Side-chain changes in a minibinder against the E9imm peptide

The target is the E9imm peptide from Streptomycetaceae, possibly one domain of a larger protein, with the sequence: MRGDASAGTDRRMGRGEALALVRRLLDDTGDTGEAEADEILDALKRGLGCPHISDYVYWPLPGSDPTPEEIVDRALAYRPIAL

Its site combines acidic residues (D27, D28, E34, D38, D42, D55) with nonpolar and aromatic ones (L25, L26, A37, L41, Y58, W59). Most lie on helices, with a loop running from D28 to G33.

The binder has 67 residues and starts as: NDFLNIAALSRQEKLRYIAIFRRIVATLERMLQDPEVQGDPDLEDTVHLEIRRYKRLLFRLKKALAQ

Structure prediction before any mutation:
């Protein structure tokens, strides 16, 4: 009977989940492998609707040193060109 | 870990890899402007993935250097 899946309702990633993933990327000085990092970045890109998330994390403005909150809020504010 | 054990690198080795990887990123970004790359979606996607991976390596090297 239930035609629409709950997963569809939560397709976008919540702020709390995004913060946890960004923190994991930023705190990783050792053991997150390239494949796991790629999976996290792809999940963030899809979940936040932001193709620039990896640059926000790894290529910020010189001297900015953004917090996980600043990174996630920047990605959430991203607006693709709407017609 | 991946192909580079950053924790085992000396300060001078970290600085050398930073210089090398910055050049690699610059070269890859120029490749994205090449019409043959732009006309090949699979190659373009590969170049984007490589840029992302080298930017992450640069971030990790700089973080380790700041310790």
């Amino acid at each position: 009977m239930r035609g629409d899946a709950s997963a569809g309702t939560d397709r976008r990633m919540g702020r709390g989940e995004a913060l946890a993933l960004v923190r994991r990327l930023l705190d990783d000085t050792g053991d997150t492998g390239e494949a796991e990092a790629d999976e996290i970045l792809d999940a963030l890109k899809r979940g936040l609707g932001c193709p620039h998330i990896s640059d926000y994390v790894y290529w910020p403005l010189p001297g900015s040193d953004p917090t996980p909150e600043e990174i996630v809020d920047r990605a959430l504010a991203y607006r693709p060109i709407a017609l | 870990n991946d192909f580079l054990n950053i924790a085992a690198l000396s300060r001078q080795e970290k600085l050398r890899y930073i210089a090398i990887f910055r050049r690699i990123v610059a070269t890859l970004e120029r490749m994205l402007q090449d019409p043959e790359v732009q006309g090949d979606p699979d190659l373009e996607d590969t170049v984007h993935l490589e840029i992302r991976r080298y930017k992450r390596l640069l971030f990790r090297l700089k973080k380790a250097l700041a310790q």

Helix 3 makes most of its contacts. Binder R52, R53, K55 and R56 pair with target carboxylates, while L58 rests on target W59 and F59 on target L26 and Y58. All structures here, and all gains, losses and neutral effects, are computed rather than measured. Each step is compared with the best design so far, called the reference.

Step 1. The N1S, D2T, K55V variant should bind far less tightly than the reference. In the reference, binder N1 grazes the target loop, D2 hydrogen-bonds to the backbone of target E34, and K55 pairs with target D55 while lying against W59. The variant cannot be placed reliably on the target. Valine has neither the charge nor the reach of lysine, a plausible cause, though the other changes may contribute. The reference stays.

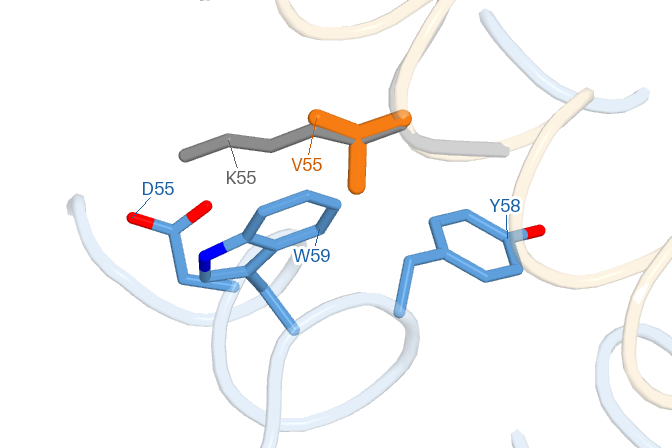
K55V near target D55, Y58 and W59, with the variant laid onto the earlier pose, the old side chain gray, the new one orange and target residues blue. These views use one predicted model apiece and draw its polar contacts as dashes; a bond that most other predictions lack is treated as absent in the text.

Step 2. With L57R in place, the target is predicted to be engaged better than by the reference. On helix 3, the leucine only brushes target E34, whereas arginine forms a salt bridge with it. A long, positive side chain appears to suit this acidic neighbor. L57R is carried forward.

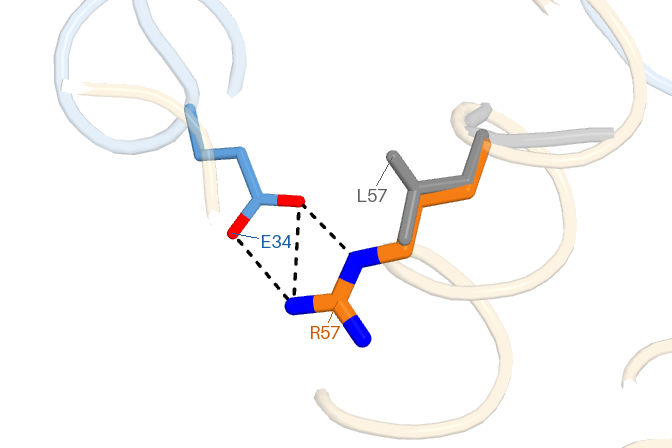
L57R beside target E34.

Step 3. In the D2N, R22Y variant, predicted recognition of the target is better. Binder R22, on helix 1, has no lasting contact, but tyrosine there settles against target W59. Binder position 2 gives up its hydrogen bond to the backbone of target E34, and also sheds a negative charge beside that glutamate. Either the aromatic packing or reduced repulsion could explain the gain. Both changes enter the reference.

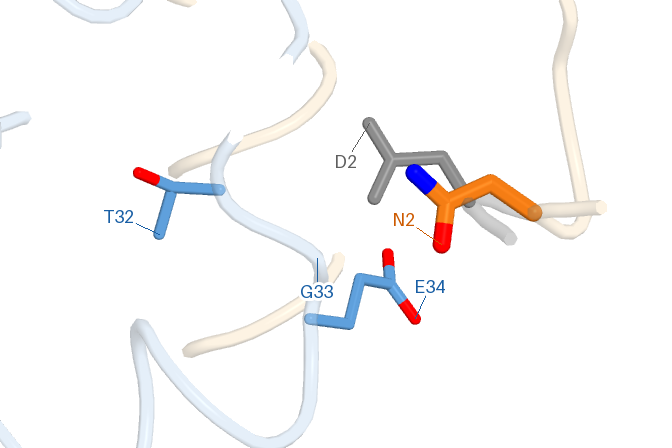
D2N beside target T32, G33 and E34.

Step 4. If the binder is given L58I, it is expected to bind about as well as the reference. Leucine and isoleucine both lean on target W59 from helix 3, so this contact seems to tolerate a shift in branching. The leucine stays.

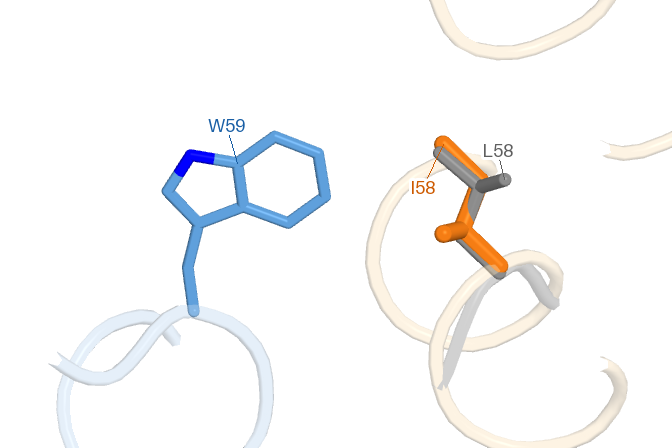
L58I beside target W59.

Step 5. If the binder undergoes K55R, L58V and F59Y, its complex with the target is predicted to form far less readily. Binder R55 keeps the salt bridge to target D55, and both R55 and V58 still meet target W59. Binder Y59 retains target Y58 but loses L26, perhaps because a hydroxyl sits poorly beside that nonpolar residue. These modest differences do not explain so large a drop, and none of the changes is kept.

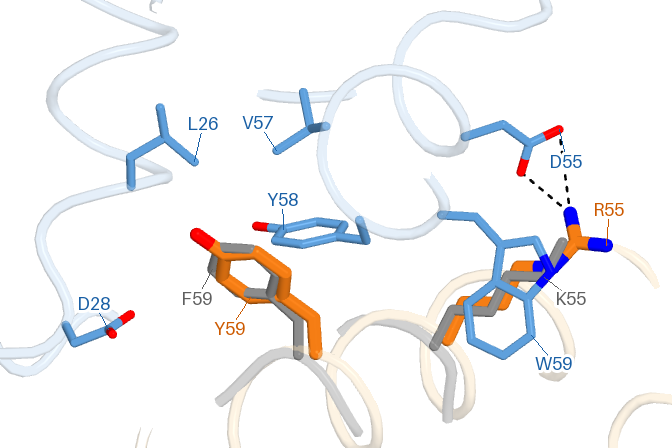
K55R and F59Y among target L26, D55, Y58 and W59.

Step 6. The binder is changed by D34T, with essentially no net effect on predicted binding. This position lies in a binder loop, where neither aspartate nor threonine holds a contact with the target. The reference is unchanged.

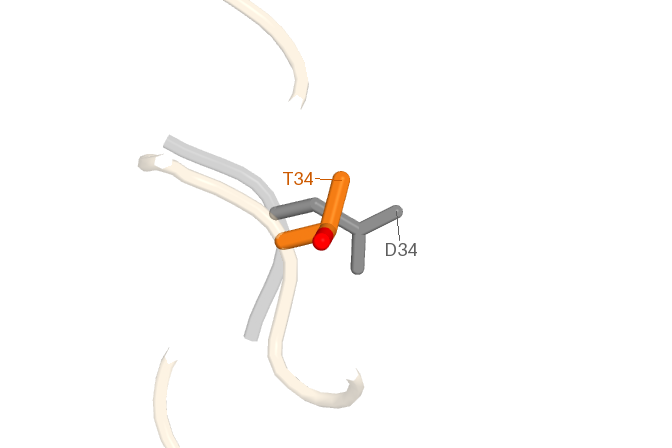
D34T, with no target residue near enough to draw.

Step 7. The D34T, R56M, L58Y variant should bind more tightly than the reference. Binder R56 pairs with target D28, hydrogen-bonds to target Y58 and the T32 backbone, and lies against target A37 and Y58. Methionine gives up the polar links, keeps the packing and extends it to target E34. The new binder Y58 rests on target W59, as leucine did.

The binder's N-terminal loop also engages: N2 hydrogen-bonds to the backbones of target G30 and E34, and the backbone of binder F3 bonds to E34. Possibly the smaller, neutral methionine lets this loop settle. D34T alone is neutral, which points toward the helix 3 changes, though this step cannot separate those two. All three are carried forward.

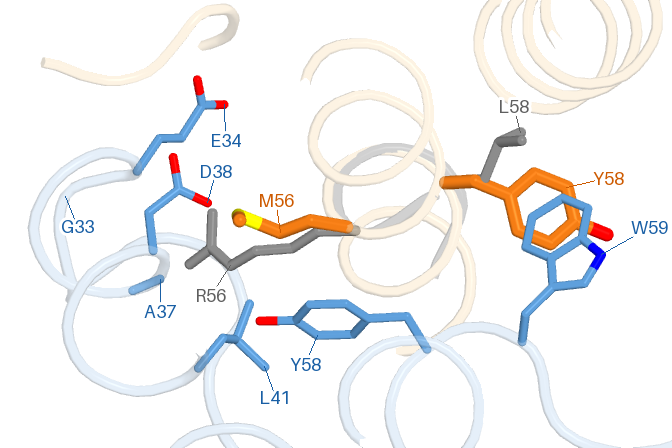
R56M and L58Y among target E34, A37, Y58 and W59.

Step 8. With Y22M and Y58M in place, modelled engagement of the target is worse. Both methionines still touch target W59, as the tyrosines do. However, binder V25 loses target W59 and binder A64 loses target T29, while K63 gains packing against target L26. Flat rings may hold the tryptophan better than flexible chains, but either position could be responsible. Both tyrosines stay.

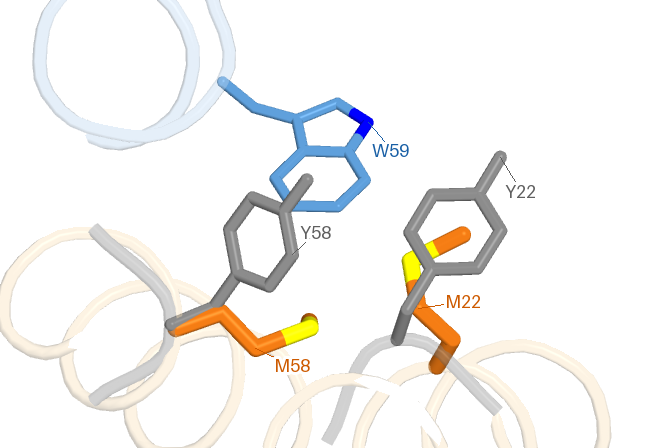
Y22M and Y58M around target W59.

Step 9. In the N1Q variant, recognition of the target is predicted to remain intact. Either amide at the binder's tip only skims target G33 and E34. Binder R60 stops touching target G30, at no evident cost. The reference keeps N1.

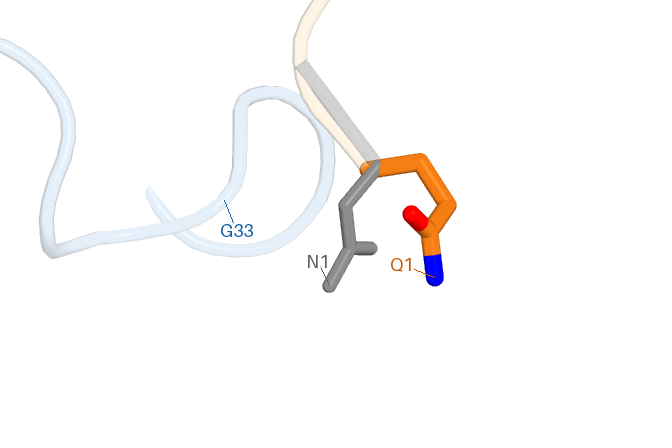
N1Q beside target G33.

Step 10. Given I6S, K55P and Y58V, the binder is expected to bind far worse. In the reference, I6 lightly touches target T29, K55 pairs with target D55, and binder K55 and Y58 both meet target W59. No dependable bound arrangement emerges for the variant. Proline cannot make the salt bridge and tends to disrupt helices, while valine offers the tryptophan less surface. Their shares of the loss are unknown, and all three changes are dropped.

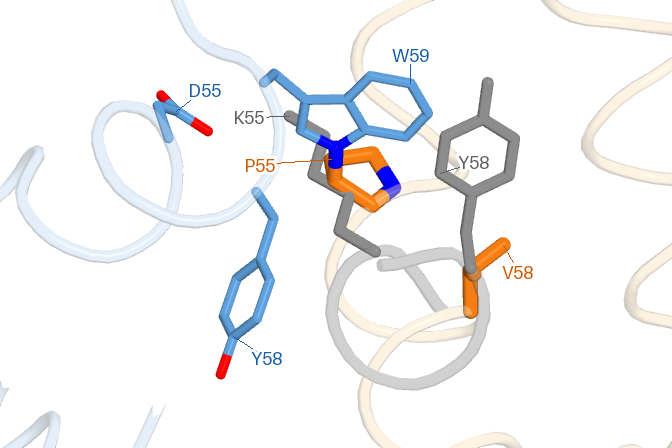
Binder K55P and Y58V near target D55, Y58 and W59.

Step 11. If the binder undergoes M56R, its complex is predicted to form less readily. Arginine still lies against target A37 and Y58, but the packing on E34 disappears, as do the hydrogen bonds from binder N2 and F3. This single reversal isolates a benefit from methionine and supports the idea that position 56 influences how the N-terminal loop sits. M56 stays.

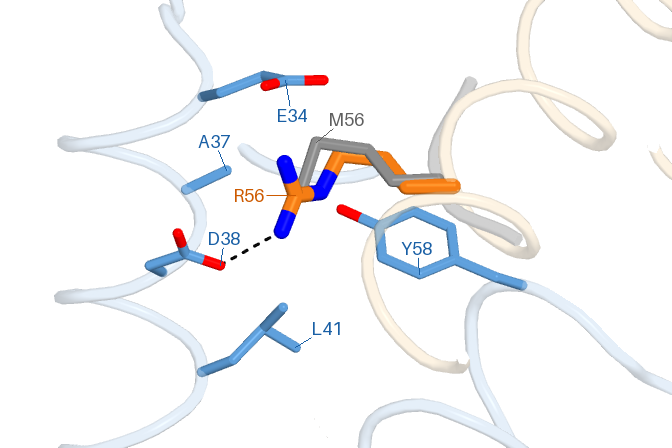
M56R among target E34, A37, D38, L41 and Y58.

Step 12. The binder is changed by M56R, F59Y and K62E, and what follows is impaired predicted binding. The binder shifts on the target. R56 hydrogen-bonds to target Y58 and the T32 backbone, Y59 keeps the packing on target L26 and Y58, and binder position 62 remains out of contact. Binder K63 gains a salt bridge to target D65, yet the N2 and F3 hydrogen bonds vanish again. M56R may be enough to account for the decline. The reference stands.

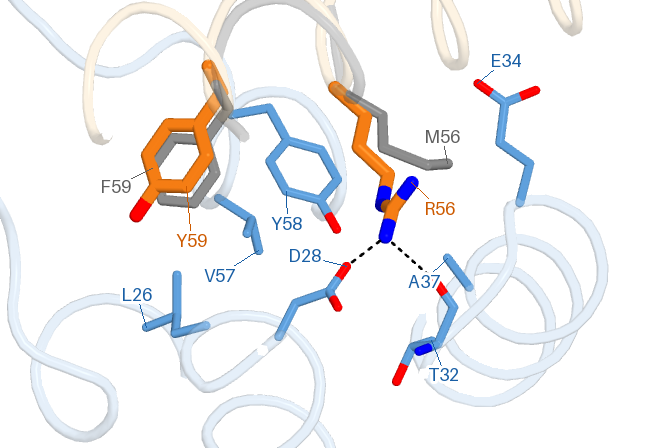
M56R and F59Y among target L26, T32, E34, A37 and Y58.

Step 13. The Q12E, Q33E, A64S variant should bind about as well as the reference. Binder positions 12 and 33, on helix 1, make no persistent contact before or after, which may be why the acidic target tolerates their new charge. On helix 3, serine meets target T29 just as alanine does. None is retained.

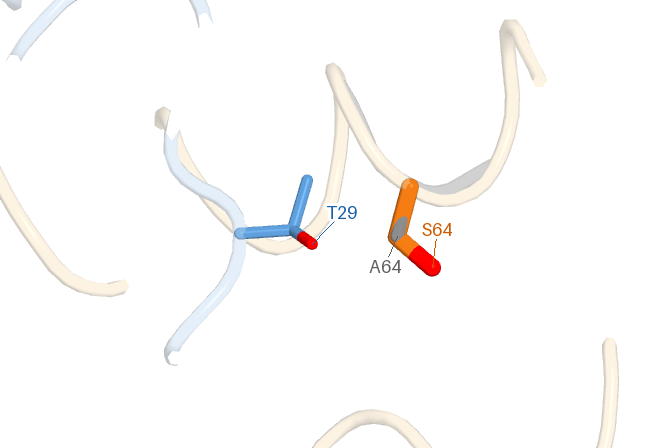
A64S beside target T29.

Step 14. With N2M, F59Y and Q67T in place, the target is predicted to be engaged less well. Methionine lacks the amide through which binder N2 bonds to the backbones of target G30 and E34, and the F3 bond goes too. Binder R57 and R60 lose packing on target E34 and D28, respectively. Y59 preserves the contacts with target L26 and Y58, while T67 loses a faint touch on target T29. A loosened N-terminal loop is a reasonable explanation, although the tyrosine could contribute. The changes are dropped.

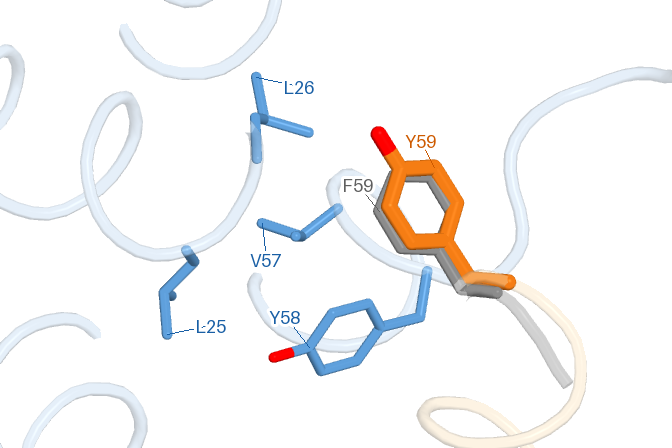
F59Y among target L25, L26, V57 and Y58.

Step 15. In the N2L, I6V, K55R variant, computed recognition of the target is far poorer. Leucine cannot replace the hydrogen bonds of binder N2, and V6 no longer reaches target T29. The F3 bond is lost, along with the packing of binder R60 on target D28 and A64 on target T29. R55 again keeps target D55 and W59, so the contacts reveal no fault there, yet both variants carrying it fall steeply. The reference stays.

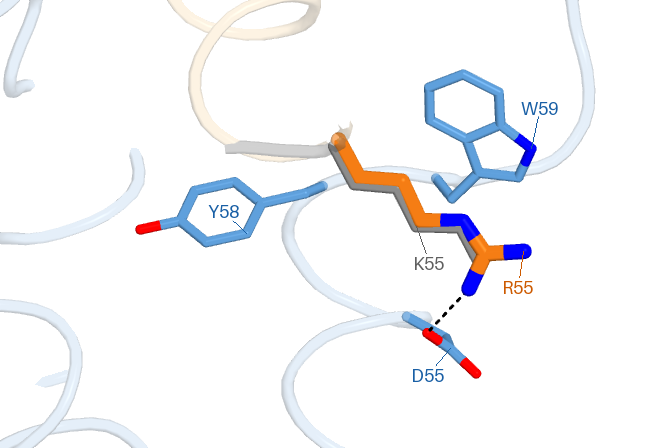
K55R near target D55, Y58 and W59.

Step 16. If the binder is given I6V, R53E and Y58F, it is expected to bind far worse. Binder R53, on helix 3, forms salt bridges with target E34 and D38, and glutamate instead puts a negative charge next to both. The N2 and F3 hydrogen bonds disappear, V6 loses a light contact with target T29, and F58 still rests on target W59. Repulsion is the likeliest cause, though R53E is not tested alone. None is kept.

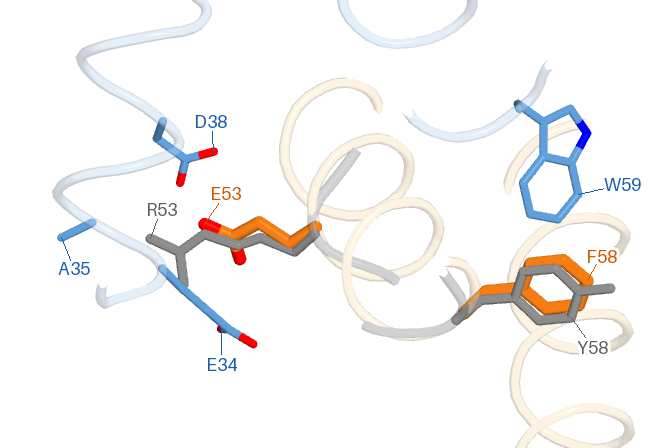
R53E and Y58F near target E34, A35, D38 and W59.

The best design overall is the reference from step 7, which carries D2N, R22Y, D34T, R56M, L57R and L58Y and is predicted to bind far better than the start. Its sequence is: NNFLNIAALSRQEKLRYIAIFYRIVATLERMLQTPEVQGDPDLEDTVHLEIRRYKMRYFRLKKALAQ

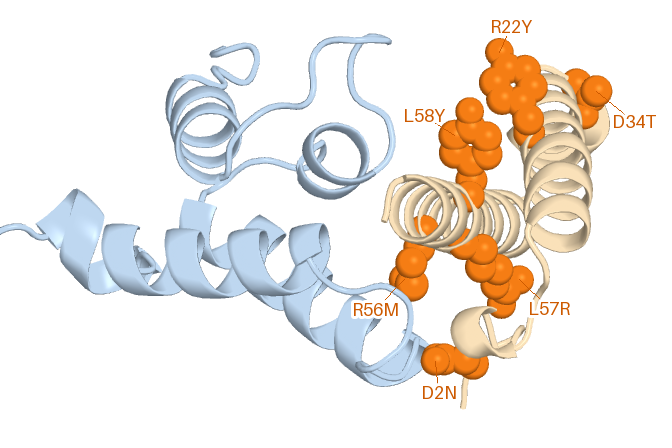
The final complex, with the target pale blue, the binder pale orange and side chains that differ from the start as orange spheres.

Against this target, the predictions favor a helix that presents positive side chains to the acidic residues. Binder R52 pairs with target D38 and D42, R53 with E34 and D38, K55 with D55, R57 with E34, R60 with D28, and K63 with D27. Position 56 is the exception, where methionine against target E34, A37 and Y58 is preferred to arginine.

The favored design also covers the nonpolar surface. Binder F59 lies on target L26 and Y58, and binder Y22, V25 and Y58 gather around target W59. In the N-terminal loop, the amide of binder N2 and the backbone of F3 supply hydrogen bonds around target G30 and E34. Binder positions 1, 12, 33, 34 and 64 tolerate the substitutions tried.

The predictions disfavor an acid at binder position 53, any tested replacement of K55, tyrosine at 59, a nonpolar residue at 2, and methionines at both 22 and 58. Each of these cautions comes from combined changes, so they are less certain than the preferences for M56 and R57, which single changes support.